# Minibinder mutations against a DUF2846 domain-containing protein

The target is a DUF2846 domain-containing protein from Gammaproteobacteria.

Target sequence: MKHFSFILILLFISSCATGPTYEQYTNTDAACIKGDMANFFKFFASGEAHVNILEIDGLPVNKGGGFSCVSPGKHSFGVVANNNYRNVNDYIDLNLESGRKYQLKANLAGISFWFKLHDITNNSDQIVQEFKLKVNGQDTPVTVPIFIPAQ

Starting binder: DSEARRRYDRDQMDYAERRMQQLAQRIARSGGDDDDDDDLAEEYFFYYSLYQWYYYRYEKALRQ

All structures and binding effects described here are predicted by computation, and none has been measured in a laboratory.

## 1. Q12R, A28V, Y48Q

With Q12R, A28V and Y48Q, predicted binding is stronger than for the starting binder, and this mutant becomes the incumbent. Binder Y48 lies against target F43 and N82, whereas the smaller, polar glutamine meets target V144 in a shifted pose. Binder R12 and V28 make no lasting contact, so position 48 is the likeliest contributor, though it is not tested alone.

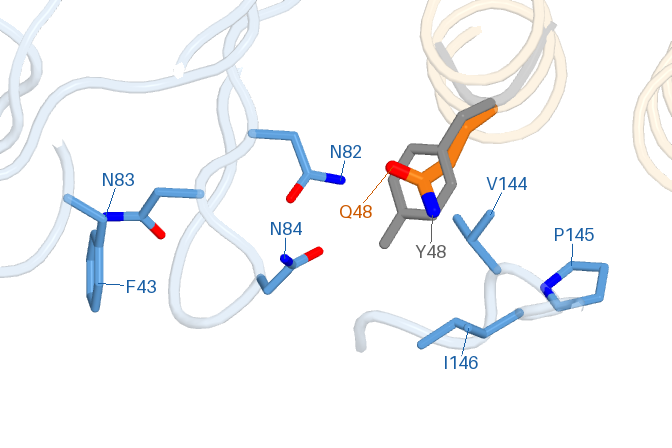
Y48Q near target F43, N82 and V144, with the old side chain in gray, the new one in orange and target residues in blue. Each close-up shows one of several predicted models, with close polar atoms joined by dashes; the description keeps to bonds found in a majority of the models.

## 2. E43F, Y51F, Y55F

The modelled interaction gets much weaker with E43F, Y51F and Y55F. In the incumbent, E43 touches target G64, Y51 meets target V144 and P145, and Y55 meets target P141. The mutant cannot be placed reliably, so it is only an inference that the lost charge or hydroxyl groups matter.

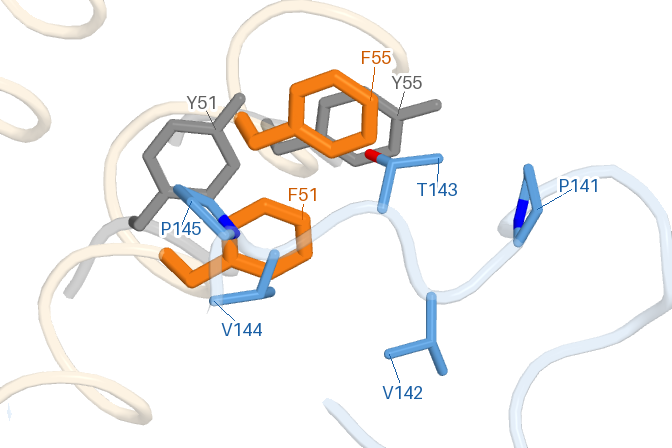
Y51F and Y55F laid onto the incumbent's pose, beside target P141, V144 and P145.

## 3. E43D, Y56E, R57H

E43D, Y56E and R57H make predicted binding far weaker. No dependable pose emerges, but the incumbent's Y56 rests on target N89 and its R57 forms a salt bridge with target E55. Histidine is shorter than arginine and mostly uncharged, so it probably cannot maintain that bridge.

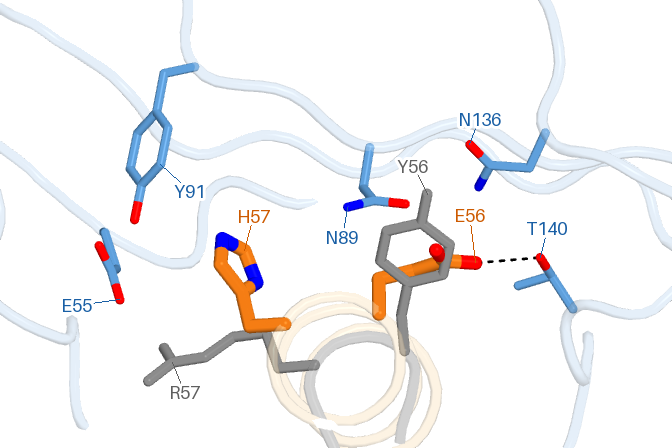
Y56E and R57H with target E55, N89 and Y91.

## 4. E17D, F45Y

Predicted binding is essentially unchanged by E17D and F45Y, and neither is kept. Shortening binder E17 removes its contact with target P145. Tyrosine at binder position 45 keeps target H50, leaves target M37 and hydrogen bonds through its backbone to target N52. These gains and losses may cancel.

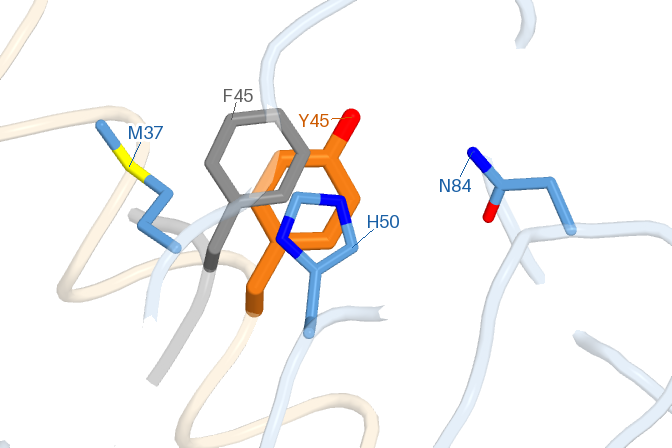
F45Y beside target M37, H50 and N84.

## 5. Y8M, Q21H, Q48N

Combining Y8M, Q21H and Q48N weakens the modelled interaction. Where binder Q48 packs against target V144, the shorter asparagine hydrogen bonds to that residue's backbone. The pose moves, binder position 8 leaves target A17, and binder Q52 loses its hydrogen bond to target N89. The new contacts apparently fail to make up for the old.

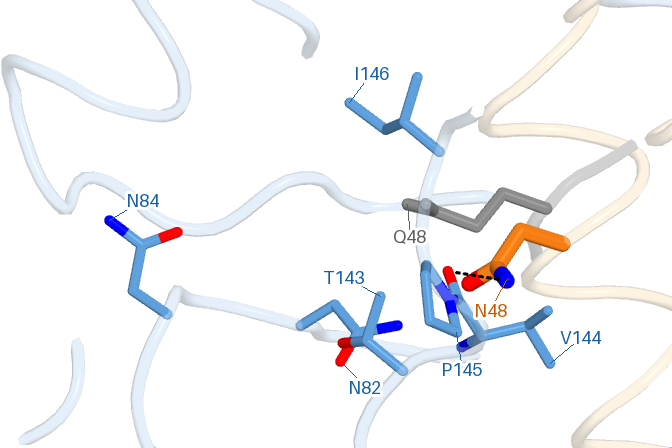
Q48N among target N82, N84 and V144.

## 6. Y15H, A41K, W53L

Y15H, A41K and W53L give stronger predicted binding and are all carried forward. Binder W53 spreads across target strand residues including L54, E55, V80, N89 and Y91, while leucine retains only target L54 and N89. Nearby, binder Y54 gains a hydrogen bond to target E55, as does binder R57 to target Y91.

A smaller side chain may let these neighbors settle against the strands. Binder H15 makes no stable contact and K41 only grazes target M37, but their contributions cannot be separated out.

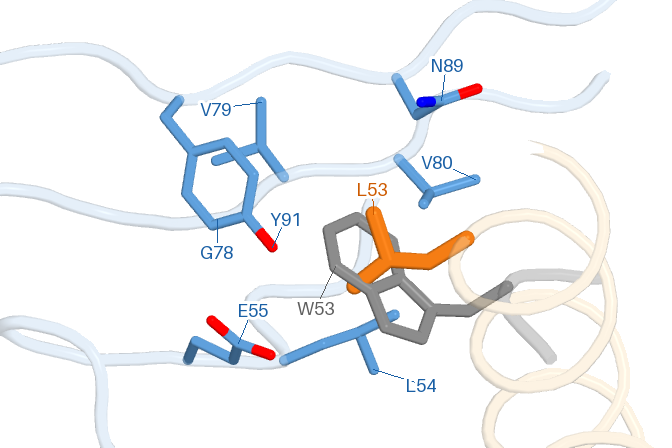
W53L against target L54, E55, V80, N89 and Y91.

## 7. V28A, Y44F, L50P

Predicted binding is much weaker for the V28A, Y44F and L50P mutant, whose placement is uncertain. In the incumbent, V28 contacts target F147, Y44 brushes target P145 and F147, and L50 sits on target L54. Proline lacks a backbone amide hydrogen and probably disrupts the binder's second helix, which supplies most of the interface.

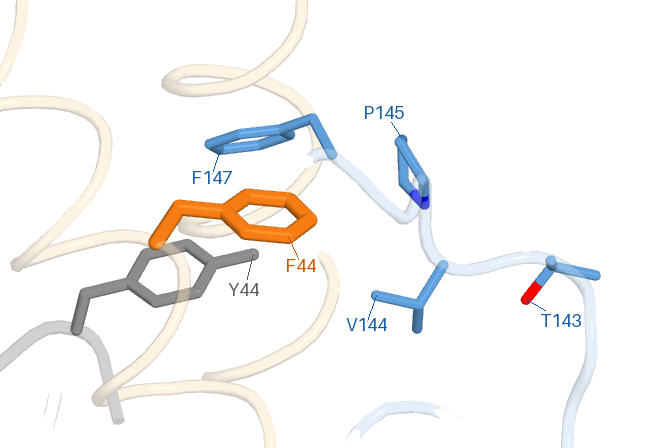
Y44F near target P145 and F147.

## 8. F46L, Y54W

F46L with Y54W makes the modelled interaction far weaker. The ring of binder F46 spans target L54, K63 and G64, of which leucine reaches only G64. Tryptophan at binder position 54 loses the tyrosine's hydrogen bond to target E55. The pose also changes, with binder S49 and L50 coming off target L54. Either mutation could be responsible.

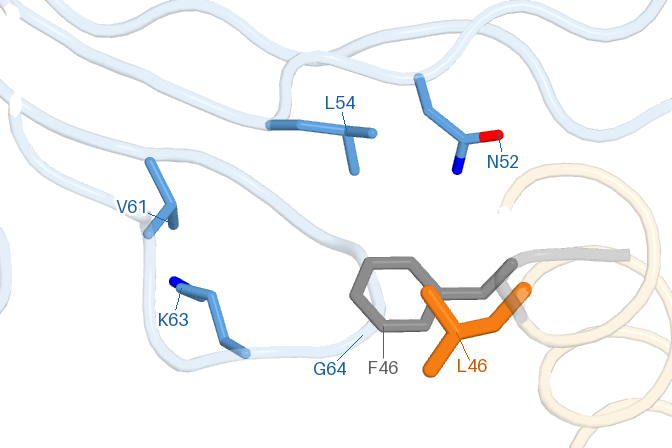
F46L with target L54, K63 and G64.

## 9. R7W, A24M, K41Y

The mutant carrying R7W, A24M and K41Y has weaker predicted binding. Binder Y41 picks up target F40, but M24 only skims target F147, where alanine fitted closely. Binder W7 finds no steady partner. Extra hydrophobic bulk seems unhelpful here, although the contacts do not clearly explain the decline.

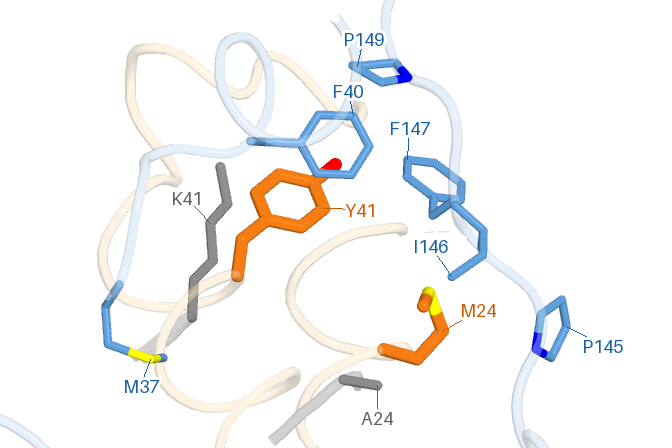
K41Y and A24M near target M37, F40 and F147.

## 10. L50A, Y56S

With L50A and Y56S the modelled interaction gets stronger, making this mutant the incumbent. Alanine at binder position 50 still touches target L54, and serine hydrogen bonds to target N89, which the tyrosine merely leaned on.

Binder F46 now reaches target V61, binder L53 reaches target E55, and binder S49 takes over from Q48 in hydrogen bonding to target N82. The smaller side chains plausibly let the helix sit closer, but neither can be credited alone.

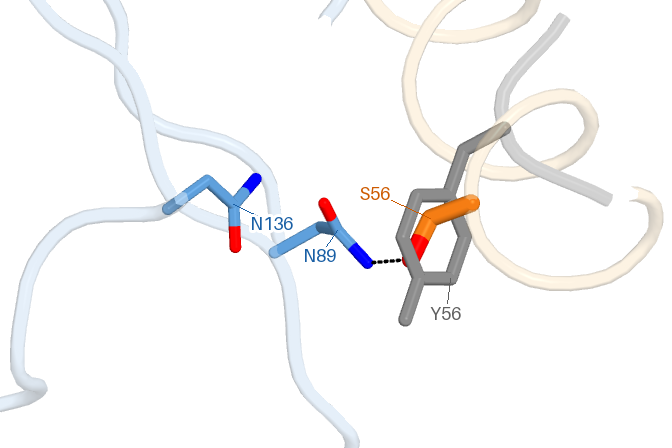
Y56S beside target N89 and N136.

## 11. R10Q, E43Q, R57K

R10Q, E43Q and R57K leave predicted binding weaker. Lysine preserves the arginine's salt bridge to target E55 and hydrogen bond to target Y91, and binder Q43 adds a hydrogen bond to the backbone of target G64. Binder position 10 stays out of contact. The cost may lie elsewhere, as binder Y44 leaves target F147 and binder S49 loses its bond to target N82.

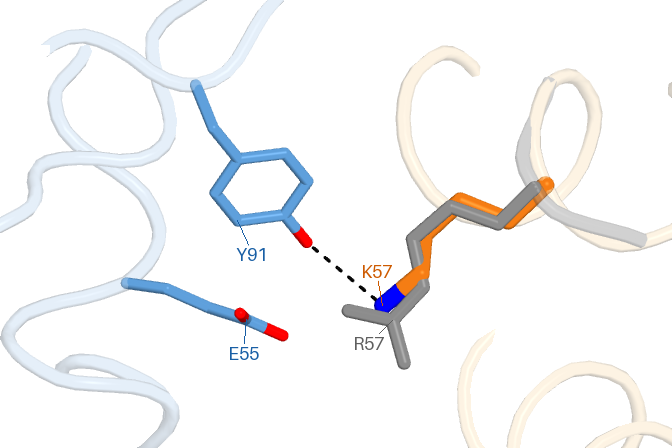
R57K with target E55 and Y91.

## 12. R57K, Q64E

Pairing R57K with Q64E gives a weaker modelled interaction. Binder position 64 has no regular target contact before or after, and K57 keeps the same partners as R57, so the contacts offer no explanation. Since the previous mutant shares R57K, arginine's broad, flat guanidinium group may suit target E55 and Y91 better than lysine's amine.

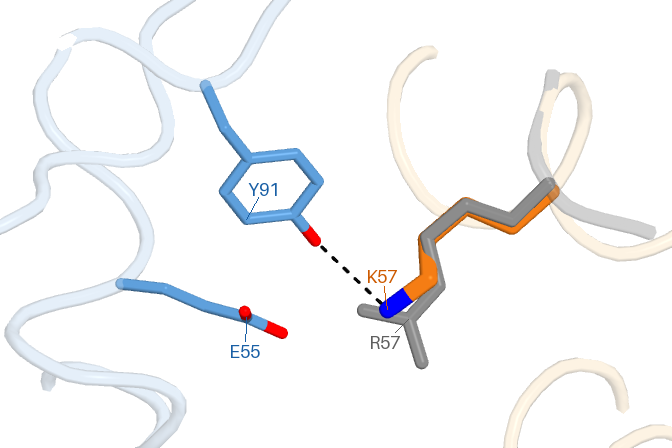
R57K next to target E55 and Y91.

## 13. R29V, Y51L, L53Y

Predicted binding becomes far weaker with R29V, Y51L and L53Y. Tyrosine at binder position 53 gains target V80 but gives up target E55 and Y91. Binder L51 finds target V144, and V29 stays clear of the target. In the altered pose, binder F45 loses target H50 and binder F46 loses target K63, perhaps because the larger ring at 53 displaces the helix.

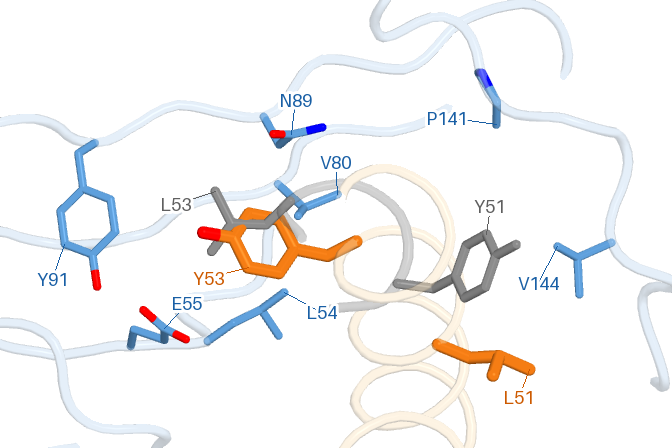
L53Y and Y51L with target L54, E55, V80, Y91 and V144.

## 14. E42D, R57L

E42D and R57L weaken the modelled interaction sharply. The shorter acid at binder position 42 holds target M37 but no longer reaches target G65. Leucine at 57 still touches target Y91, yet can neither hydrogen bond to it nor pair with target E55. Losing those polar interactions is the likeliest cause.

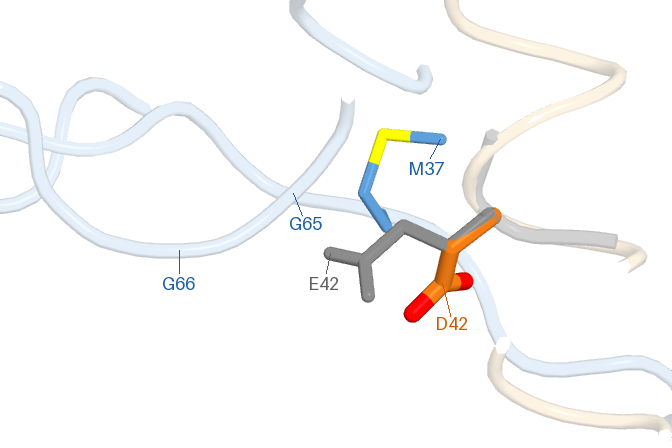
E42D near target M37, G65 and G66.

## 15. E43K, S49K

Introducing E43K and S49K makes predicted binding much weaker, with no trustworthy pose. The incumbent's E43 hardly meets target G64, but its S49 nestles against target N52, L54 and V80 and hydrogen bonds to target N52 and N82. A long, charged lysine probably cannot fit that space.

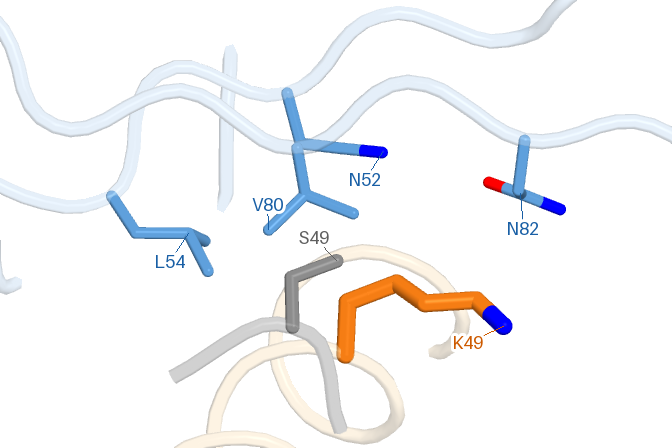
S49K among target N52, L54, V80 and N82.

## 16. D11G, Q25R

After D11G and Q25R the modelled interaction is about as strong as before, and the incumbent stays. Both positions lie on the binder's first helix and lack lasting target contacts in either form, which fits the outcome. A new hydrogen bond from binder Q52 to target N89 brings no evident benefit.

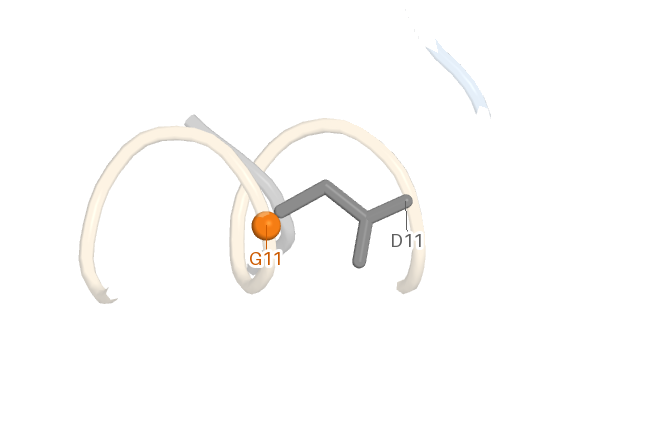
D11G, with no target residue close enough to be drawn.

## 17. R12E, R19Q, F46L

For R12E, R19Q and F46L, predicted binding is far weaker. Binder F46 touches target N52, L54, V61, K63 and G64, and leucine again keeps only G64 as the pose moves. Binder position 12 trades target P60 for T18, while 19 remains uninvolved. Together with mutant 8, this suggests that the aromatic ring anchors the helix.

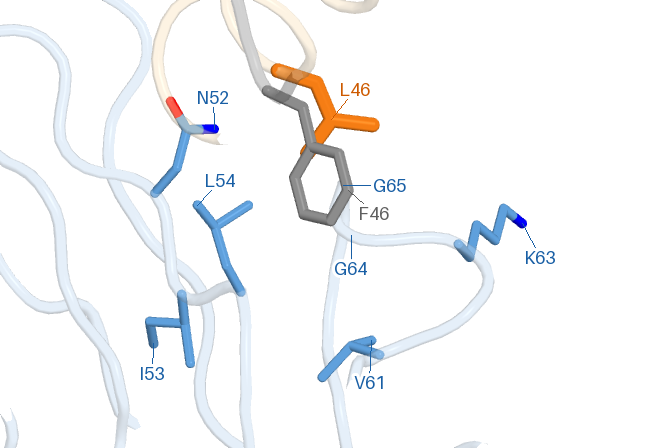
F46L beside target N52, L54, V61, K63 and G64.

## 18. A24F, I27V, S56E

The modelled interaction gets weaker under A24F, I27V and S56E. Binder F24 packs against target F147, but the shortened V27 loses it. Glutamate at binder position 56 touches target N89 without the serine's hydrogen bond, and binder R57 stops packing against target Y91. A long acid may fit poorly here, consistent with mutant 3.

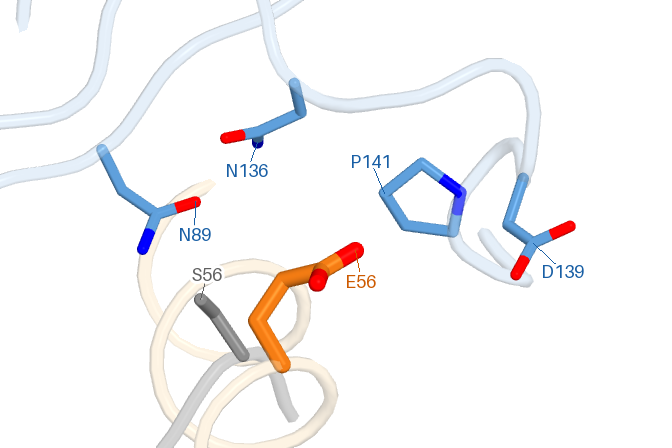
S56E near target N89, N136 and D139.

## 19. A24G, E43T, L53F

A24G, E43T and L53F result in weaker predicted binding. Phenylalanine keeps the leucine's partners and adds target G78 and V80, but the binder shifts. Binder positions 24 and 43 lose their marginal contacts, and glycine may loosen the first helix. As in mutant 6, broader contact at position 53 need not mean a better fit.

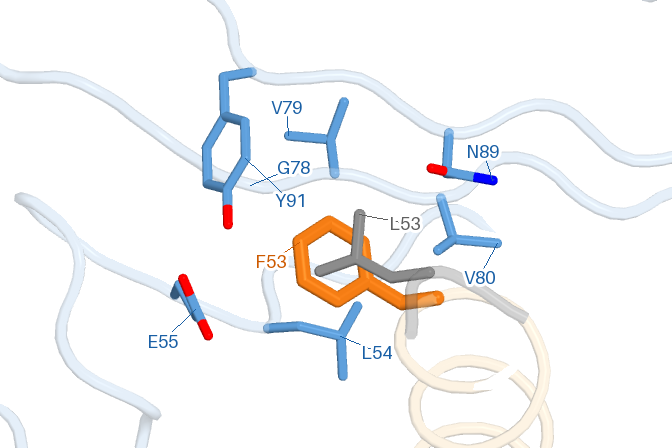
L53F against target L54, G78, V80, N89 and Y91.

## The final design and what the target favors

Mutant 10 is the best design overall, with far stronger predicted binding than the start and a confidently modelled interface. It carries Q12R, Y15H, A28V, A41K, Y48Q, L50A, W53L and Y56S.

Final binder: DSEARRRYDRDRMDHAERRMQQLAQRIVRSGGDDDDDDDLKEEYFFYQSAYQLYYSRYEKALRQ

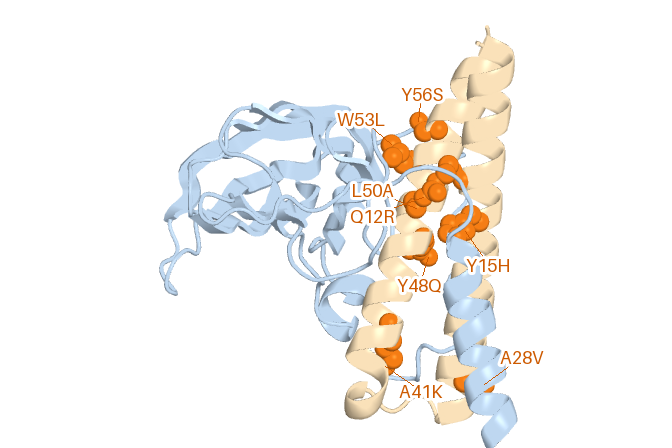
The final complex, with the target in pale blue, the binder in pale orange and side chains that differ from the start as orange spheres.

The predictions favor a second helix held at separate points by binder F46 and R57. Position 46 appears to need an aromatic ring to span target L54, V61 and K63, and position 57 does best as arginine against target E55 and Y91. Because every mutant combines mutations, these and the other preferences are inferences.

Between those anchors, compact side chains are favored. Binder S49 hydrogen bonds to target N52 and N82, binder S56 does so to target N89, and binder A50 and L53 cover target L54. Around this core, binder E42 and F45 meet target M37, and binder Y54 hydrogen bonds to target E55. Binder I27, V28, Y44 and F45 offer a hydrophobic surface to target F147, and glutamine is the best of the residues tried at binder position 48.

The predictions argue against leucine at binder position 46, lysine at 49, proline at 50, aromatic bulk at 53 and glutamate at 56. They also disfavor every tested replacement of R57, including lysine, which keeps its charge.